# Binder design review: a Lachnospiraceae DUF4364 protein

Target, a DUF4364 domain-containing protein: MTTDPLTLYKLIVLYMLDKVKFKLTYSQISGFILEKEYTNFLTLQQVISDLQDAELIKTDTSMNRTFFSITEEGRNTLSYFGNRIGDAIIGDIDTFLSEKHLEIKNEASITAKYYKATSGEYEAELIAREKEIELVSIKISVPAEDMAETICENWYQKNEQIYKYLMEELI

Starting 64-residue minibinder: EEIEELEELFNEPRSDEVNYRMGKLAYKLYKEYKKTGDKVLFILIVIILLRLFGPKEVIKFINQ

Backbone model:
Amino acid sequence: MTTDPLTLYKLIVLYMLDKVKFKLTYSQISGFILEKEYTNFLTLQQVISDLQDAELIKTDTSMNRTFFSITEEGRNTLSYFGNRIGDAIIGDIDTFLSEKHLEIKNEASITAKYYKATSGEYEAELIAREKEIELVSIKISVPAEDMAETICENWYQKNEQIYKYLMEELI
Amino acid sequence: EEIEELEELFNEPRSDEVNYRMGKLAYKLYKEYKKTGDKVLFILIVIILLRLFGPKEVIKFINQ
């Protein structure tokens, strides 16, 4: 079996977007395709452009990231032609999405810990990362262990809104 | 003009959105380069690839 390479790359991108509950960033899509060396950067850009022009994917921009999502027409196209994606490539995609799903989830990129400092107080260390970039790192000293525990627990729940608040106040 | 767009993108802080816009610009320049053979366009594409990925992708592009 030989599928036209451009058609194959389009189906790969559609499959990736169909498997996620939400959206993928440009870096996630381009990083996977180029790491696996399925094609080169310019061909990938052509693939993305063609998918947008055909309204099989759509984009939105939030917080300096471009997110891609599959459209209803994209899902229809994938249902007709998705079987042209070979099993080895499907396996590569599924592995990548499983690994990056953990990195995309807030919990995977979010850390909070505390320790007892020499002062006798507790220091909570709160970190939020997006892939390779540490967005914010906060250290807070509190007098009680239960306060440090509460701060760490709330960081997991509230890190995005706290980061947004800091950006709004300081920029 | 495309040179002005390139300068604007290179002066913005790097982000996923800026990288995507650079990629779109590179593809637009590539289509024009394939049509015209204009070596200035080729140089601009190389500059974008160096910025985004470094020499590995540039070597792939040159060798094609």

The site is mostly helical. The binder's second helix runs from the target's Y26 and N64–F68 stretch toward Q45 and S49, while its third and fourth helices meet the target's L34, F41 and L42. All structures and outcomes here are model predictions, unverified by experiment.

## 1. D16->T, L49->I and Q64->Y

Here's the takeaway for this trio: predicted binding deteriorates sharply, with no reliable pose. Binder D16 normally hydrogen-bonds to the backbone of target Y26, S27 and T66, L49 rests on target F41, and Q64 only grazes target N40. Losing the carboxylate is a plausible cause, though not isolated.

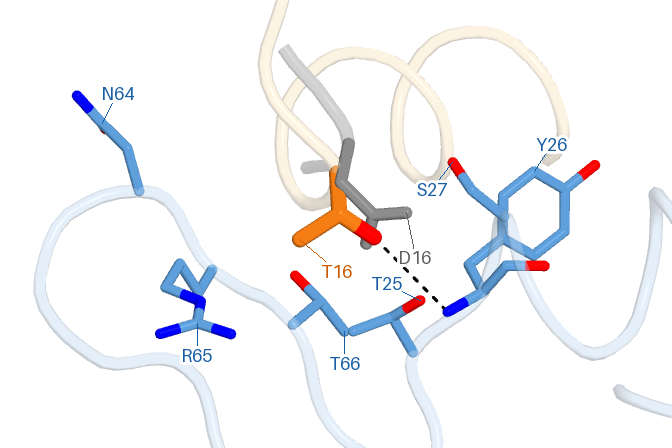
D16->T, with the old side chain gray, the new one orange and target residues including Y26, S27 and T66 blue. Here and below, any dashes link polar atoms that lie close in one sampled model; the discussion ignores those that don't recur across predictions.

## 2. A26->N and Y27->Q

The binder bearing A26->N and Y27->Q is predicted to stick far worse than the current lead, and its placement becomes uncertain. The pair puts a polar amide near target F41 and L42 and removes the ring lying across target Q45, Q46 and S49. Either could be costly.

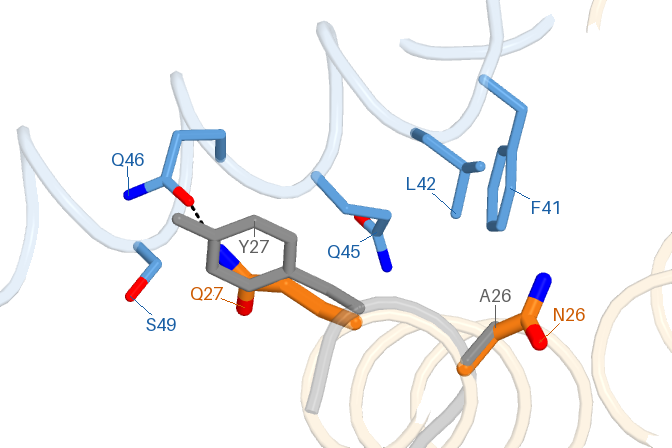
Y27->Q and A26->N with target F41, L42, Q45, Q46 and S49.

## 3. E17->T and Y27->E

As for these replacements, the modelled binder ends up binding much worse, without a settled position. Binder E17 normally lies against target T61, N64 and R65. The Y27 ring is also gone again, making it a suspect shared with design 2.

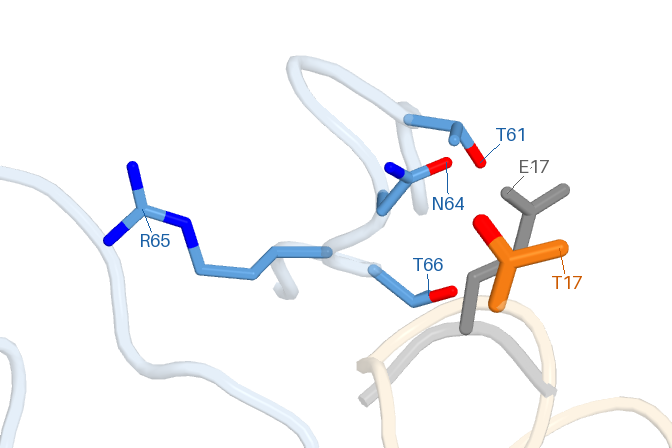
E17->T laid onto the earlier pose, with target T61, N64, R65 and T66.

## 4. Y20->R

The takeaway for Y20->R is a steep fall in predicted binding, with no dependable docking. Binder Y20 nestles among target Y26, I48, T66 and F68 and hydrogen-bonds to Q52. A flexible, charged arginine probably suits this largely nonpolar surface poorly.

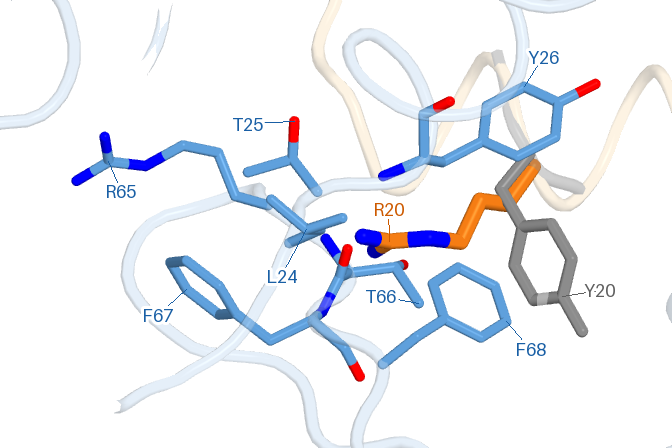
Y20->R laid onto the earlier pose, with target Y26, T66 and F68.

## 5. D16->Y

The binder bearing D16->Y is expected to hold on far worse than the current lead, and cannot be placed with confidence. Aspartate's compact carboxylate is well suited to accepting backbone hydrogen bonds around target Y26 and S27. A bulky ring is unlikely to reproduce them.

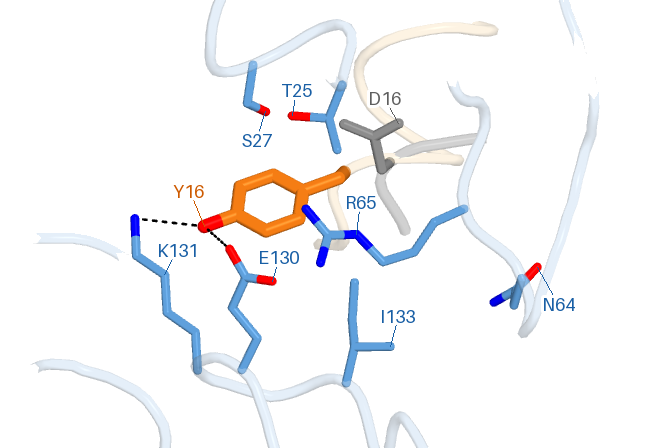
D16->Y with target T25, S27, N64 and R65.

## 6. F53->R

As for F53->R, the binder ends up with better predicted binding and becomes the current lead. Arginine keeps phenylalanine's contacts with target L34 and F41, presumably through its hydrocarbon stem, and binder E57 now also leans on F41. That added packing may explain the gain.

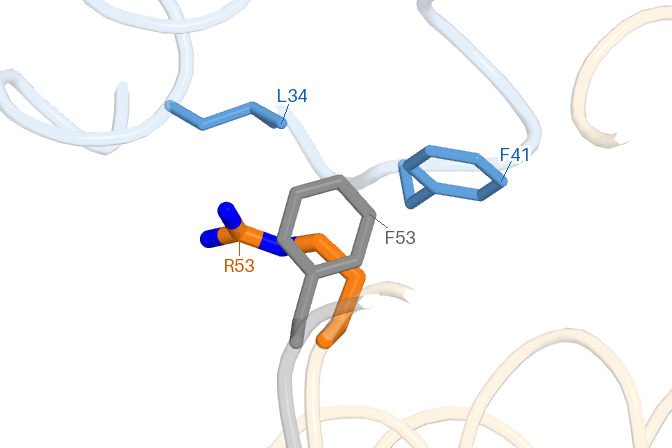
F53->R with target L34 and F41.

## 7. Y20->H

Here's the takeaway for Y20->H: computed binding deteriorates. Histidine still sits against target Y26, T66 and F68, but trades the hydrogen bond to Q52 for one to T66. A ring seems to preserve the fit better than arginine does, while tyrosine adds useful reach.

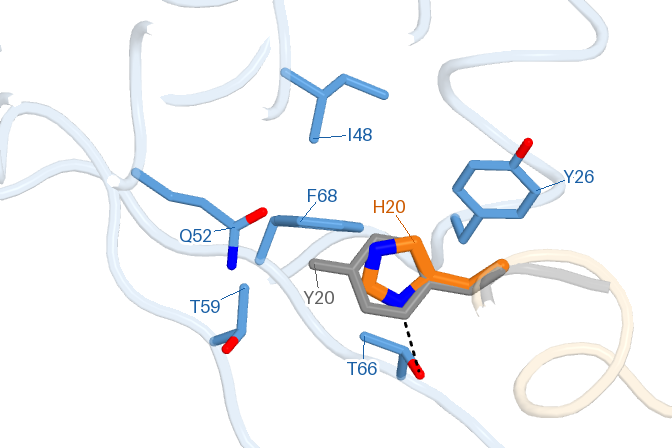
Y20->H with target Y26, Q52, T66 and F68.

## 8. N19->L

The binder bearing N19->L is predicted to stick about as well as the current lead, which keeps N19. Both side chains touch target Y26, so extra hydrophobicity apparently buys nothing here.

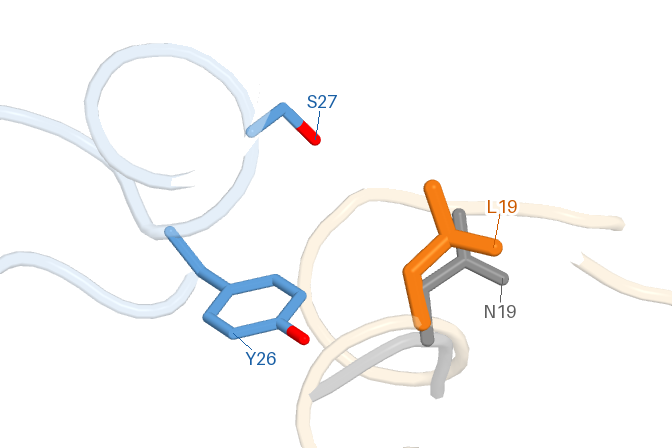
N19->L with target Y26 and S27.

## 9. I45->V and E57->R

As for this pair, modelled binding ends up much worse, with no trustworthy pose. Binder I45 only brushes target L42, whereas E57 lies against target F41 and hydrogen-bonds to its backbone. The charge reversal is the likelier culprit, but is not tested alone.

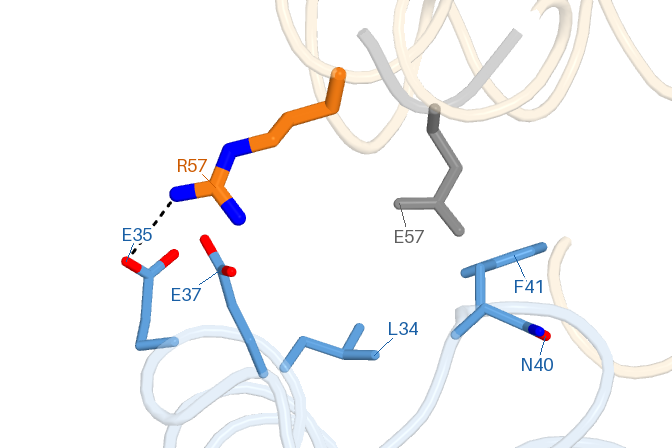
E57->R with target E35, E37, N40 and F41.

## 10. E2->N and N19->D

The takeaway for E2->N with N19->D is that predicted binding improves, and both enter the current lead. Binder position 2 has no lasting target contact, D19 touches target Y26 as asparagine did, and binder S15 stops packing against target N64. These contacts do not explain the gain.

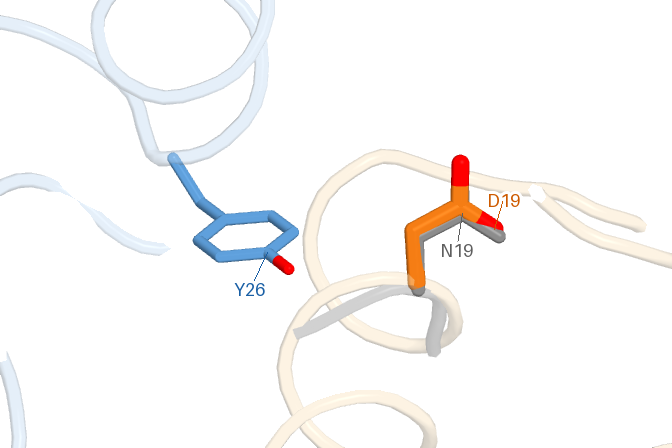
N19->D with target Y26.

## 11. L52->V

The binder bearing L52->V is expected to stick worse than the current lead. Both residues touch target F41. The shorter valine may fit less snugly, but the contacts show no clear cause.

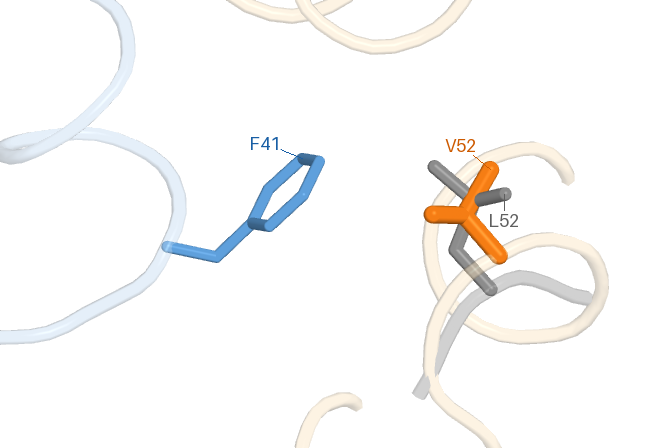
L52->V with target F41.

## 12. E17->P, Y20->T and L49->V

As for these replacements, the binder ends up far worse in predicted binding, its position unresolved. Proline lacks a backbone NH and could disturb the pairing with target N64. Threonine removes the ring beside target F68, and valine shortens a side chain facing target F41. Their shares cannot be separated.

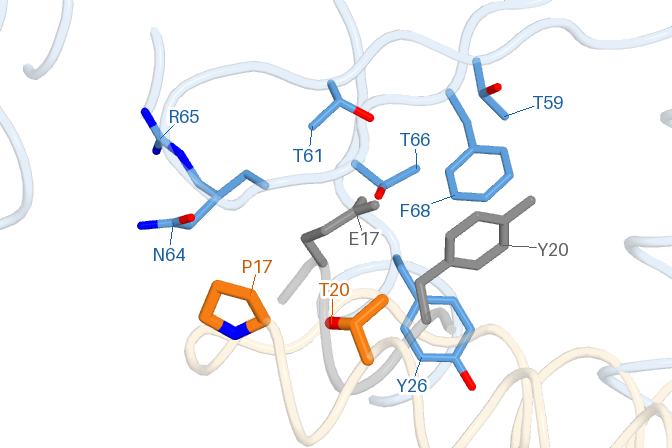
Y20->T and E17->P laid onto the earlier pose, with target Y26, N64, T66 and F68.

## 13. F10->L, E17->S and L49->I

Here's the takeaway for this set: modelled binding improves, and all three join the current lead. Binder S17 gives up glutamate's contact with target T61, keeps N64 and R65, and adds a hydrogen bond to T66. Binder I49 stays on target F41, and position 10 remains without steady contact. Elsewhere, binder S15 and I45 settle against target N64 and L42, respectively.

The new hydrogen bond may help, though no replacement is isolated. L49->I is evidently tolerable here, which weakens it as a suspect in design 1.

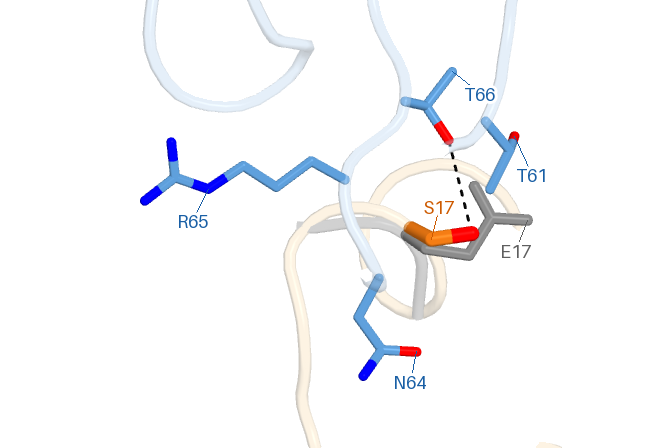
E17->S with target T61, N64, R65 and T66.

## 14. S17->Y, Y27->L and L52->V

The binder bearing this trio is predicted to stick far worse than the current lead, with no convincing pose. Tyrosine may crowd target N64–T66, while leucine replaces the ring over target Q45, Q46 and S49. L52->V, beside target F41, further complicates the attribution.

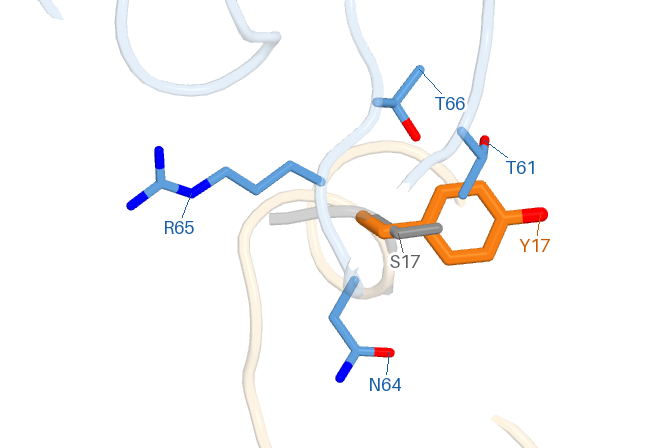
S17->Y laid onto the earlier pose, with target T61, N64, R65 and T66.

## 15. D19->N and Y20->K

As for this pair, computed binding ends up much worse and the docking is unclear. Asparagine at binder position 19 sat against target Y26 in earlier leads. Suspicion therefore falls on lysine, which, like arginine, puts a charged chain in place of the ring against target Y26 and F68.

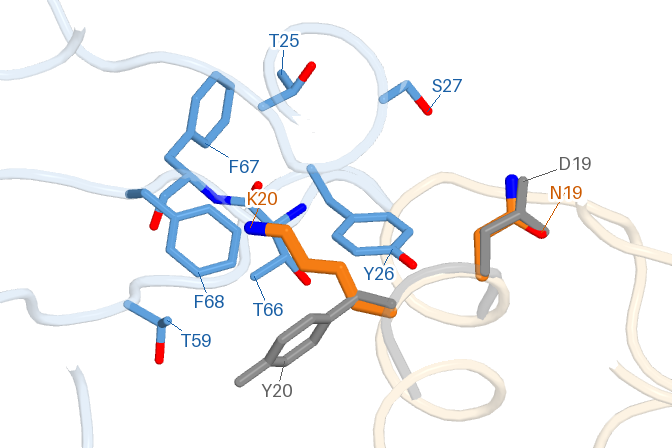
Y20->K and D19->N laid onto the earlier pose, with target Y26, T66 and F68.

## 16. L52->V

The takeaway for L52->V this time is that predicted binding holds steady, and the current lead keeps leucine. Valine again touches target F41. Its cost in design 11 may depend on the surrounding sequence, such as the nearby L49->I, although the contacts cannot confirm this.

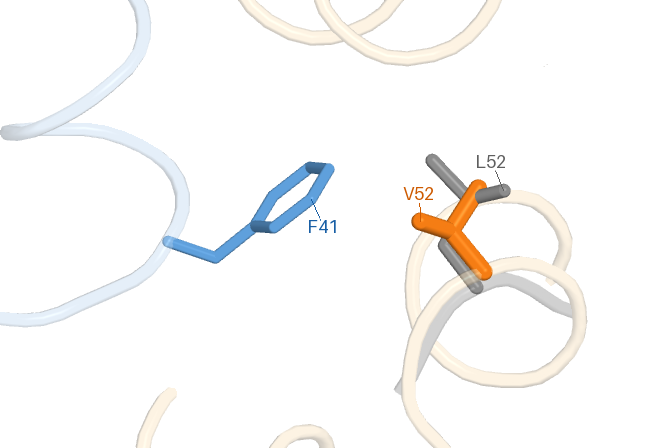
L52->V with target F41.

## 17. Y27->R, I45->R and F61->L

The binder bearing these replacements is expected to stick far worse than the current lead, and finds no definite pose. Binder I45 and F61 both normally rest on target L42, so that nonpolar contact gains a charge and loses a ring. The tyrosine over target Q45, Q46 and S49 disappears too, leaving no single cause.

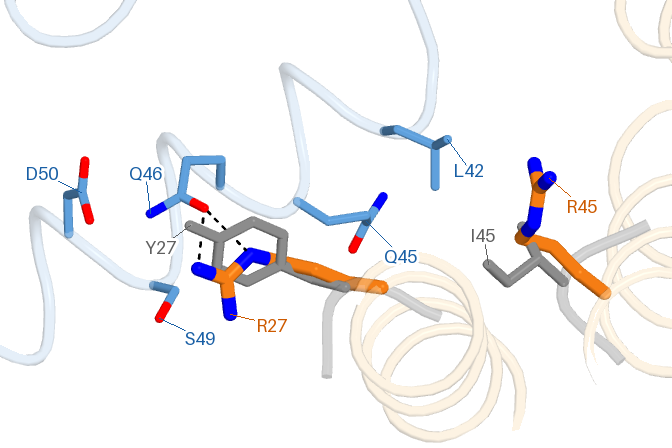
Y27->R and I45->R with target L42, Q45, Q46 and S49.

## What the predictions favor

Design 13 is the best overall, with a confidently modelled interface and far better predicted binding than the start. It carries E2->N, F10->L, E17->S, N19->D, L49->I and F53->R.

Final sequence: ENIEELEELLNEPRSDSVDYRMGKLAYKLYKEYKKTGDKVLFILIVIIILRLRGPKEVIKFINQ

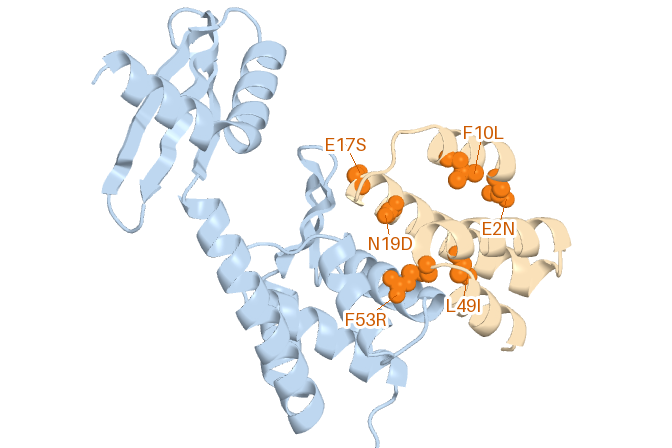
The final complex, with the target pale blue, the binder pale orange and side chains that differ from the start as orange spheres.

The clearest preferences are aspartate at binder position 16, bonding to the target backbone at Y26, S27 and T66, and tyrosine at position 20, covering target Y26 and F68 while reaching Q52. Serine suits position 17, though its benefit is not isolated, and position 19 tolerates asparagine, leucine or aspartate. Binder Y27 is worth keeping: every design without it fares much worse, although each carries other replacements.

Around target F41 and L42, the predictions favor nonpolar packing from binder I45, I48, I49, L52 and F61, alongside Y30, with arginine at 53 and the backbone hydrogen bond from E57 retained. They disfavor a bulky ring at 16, positive charge or histidine at 20 and, less certainly, proline or tyrosine at 17 and arginine at 45 or 57. Valine at 52 offers no predicted gain.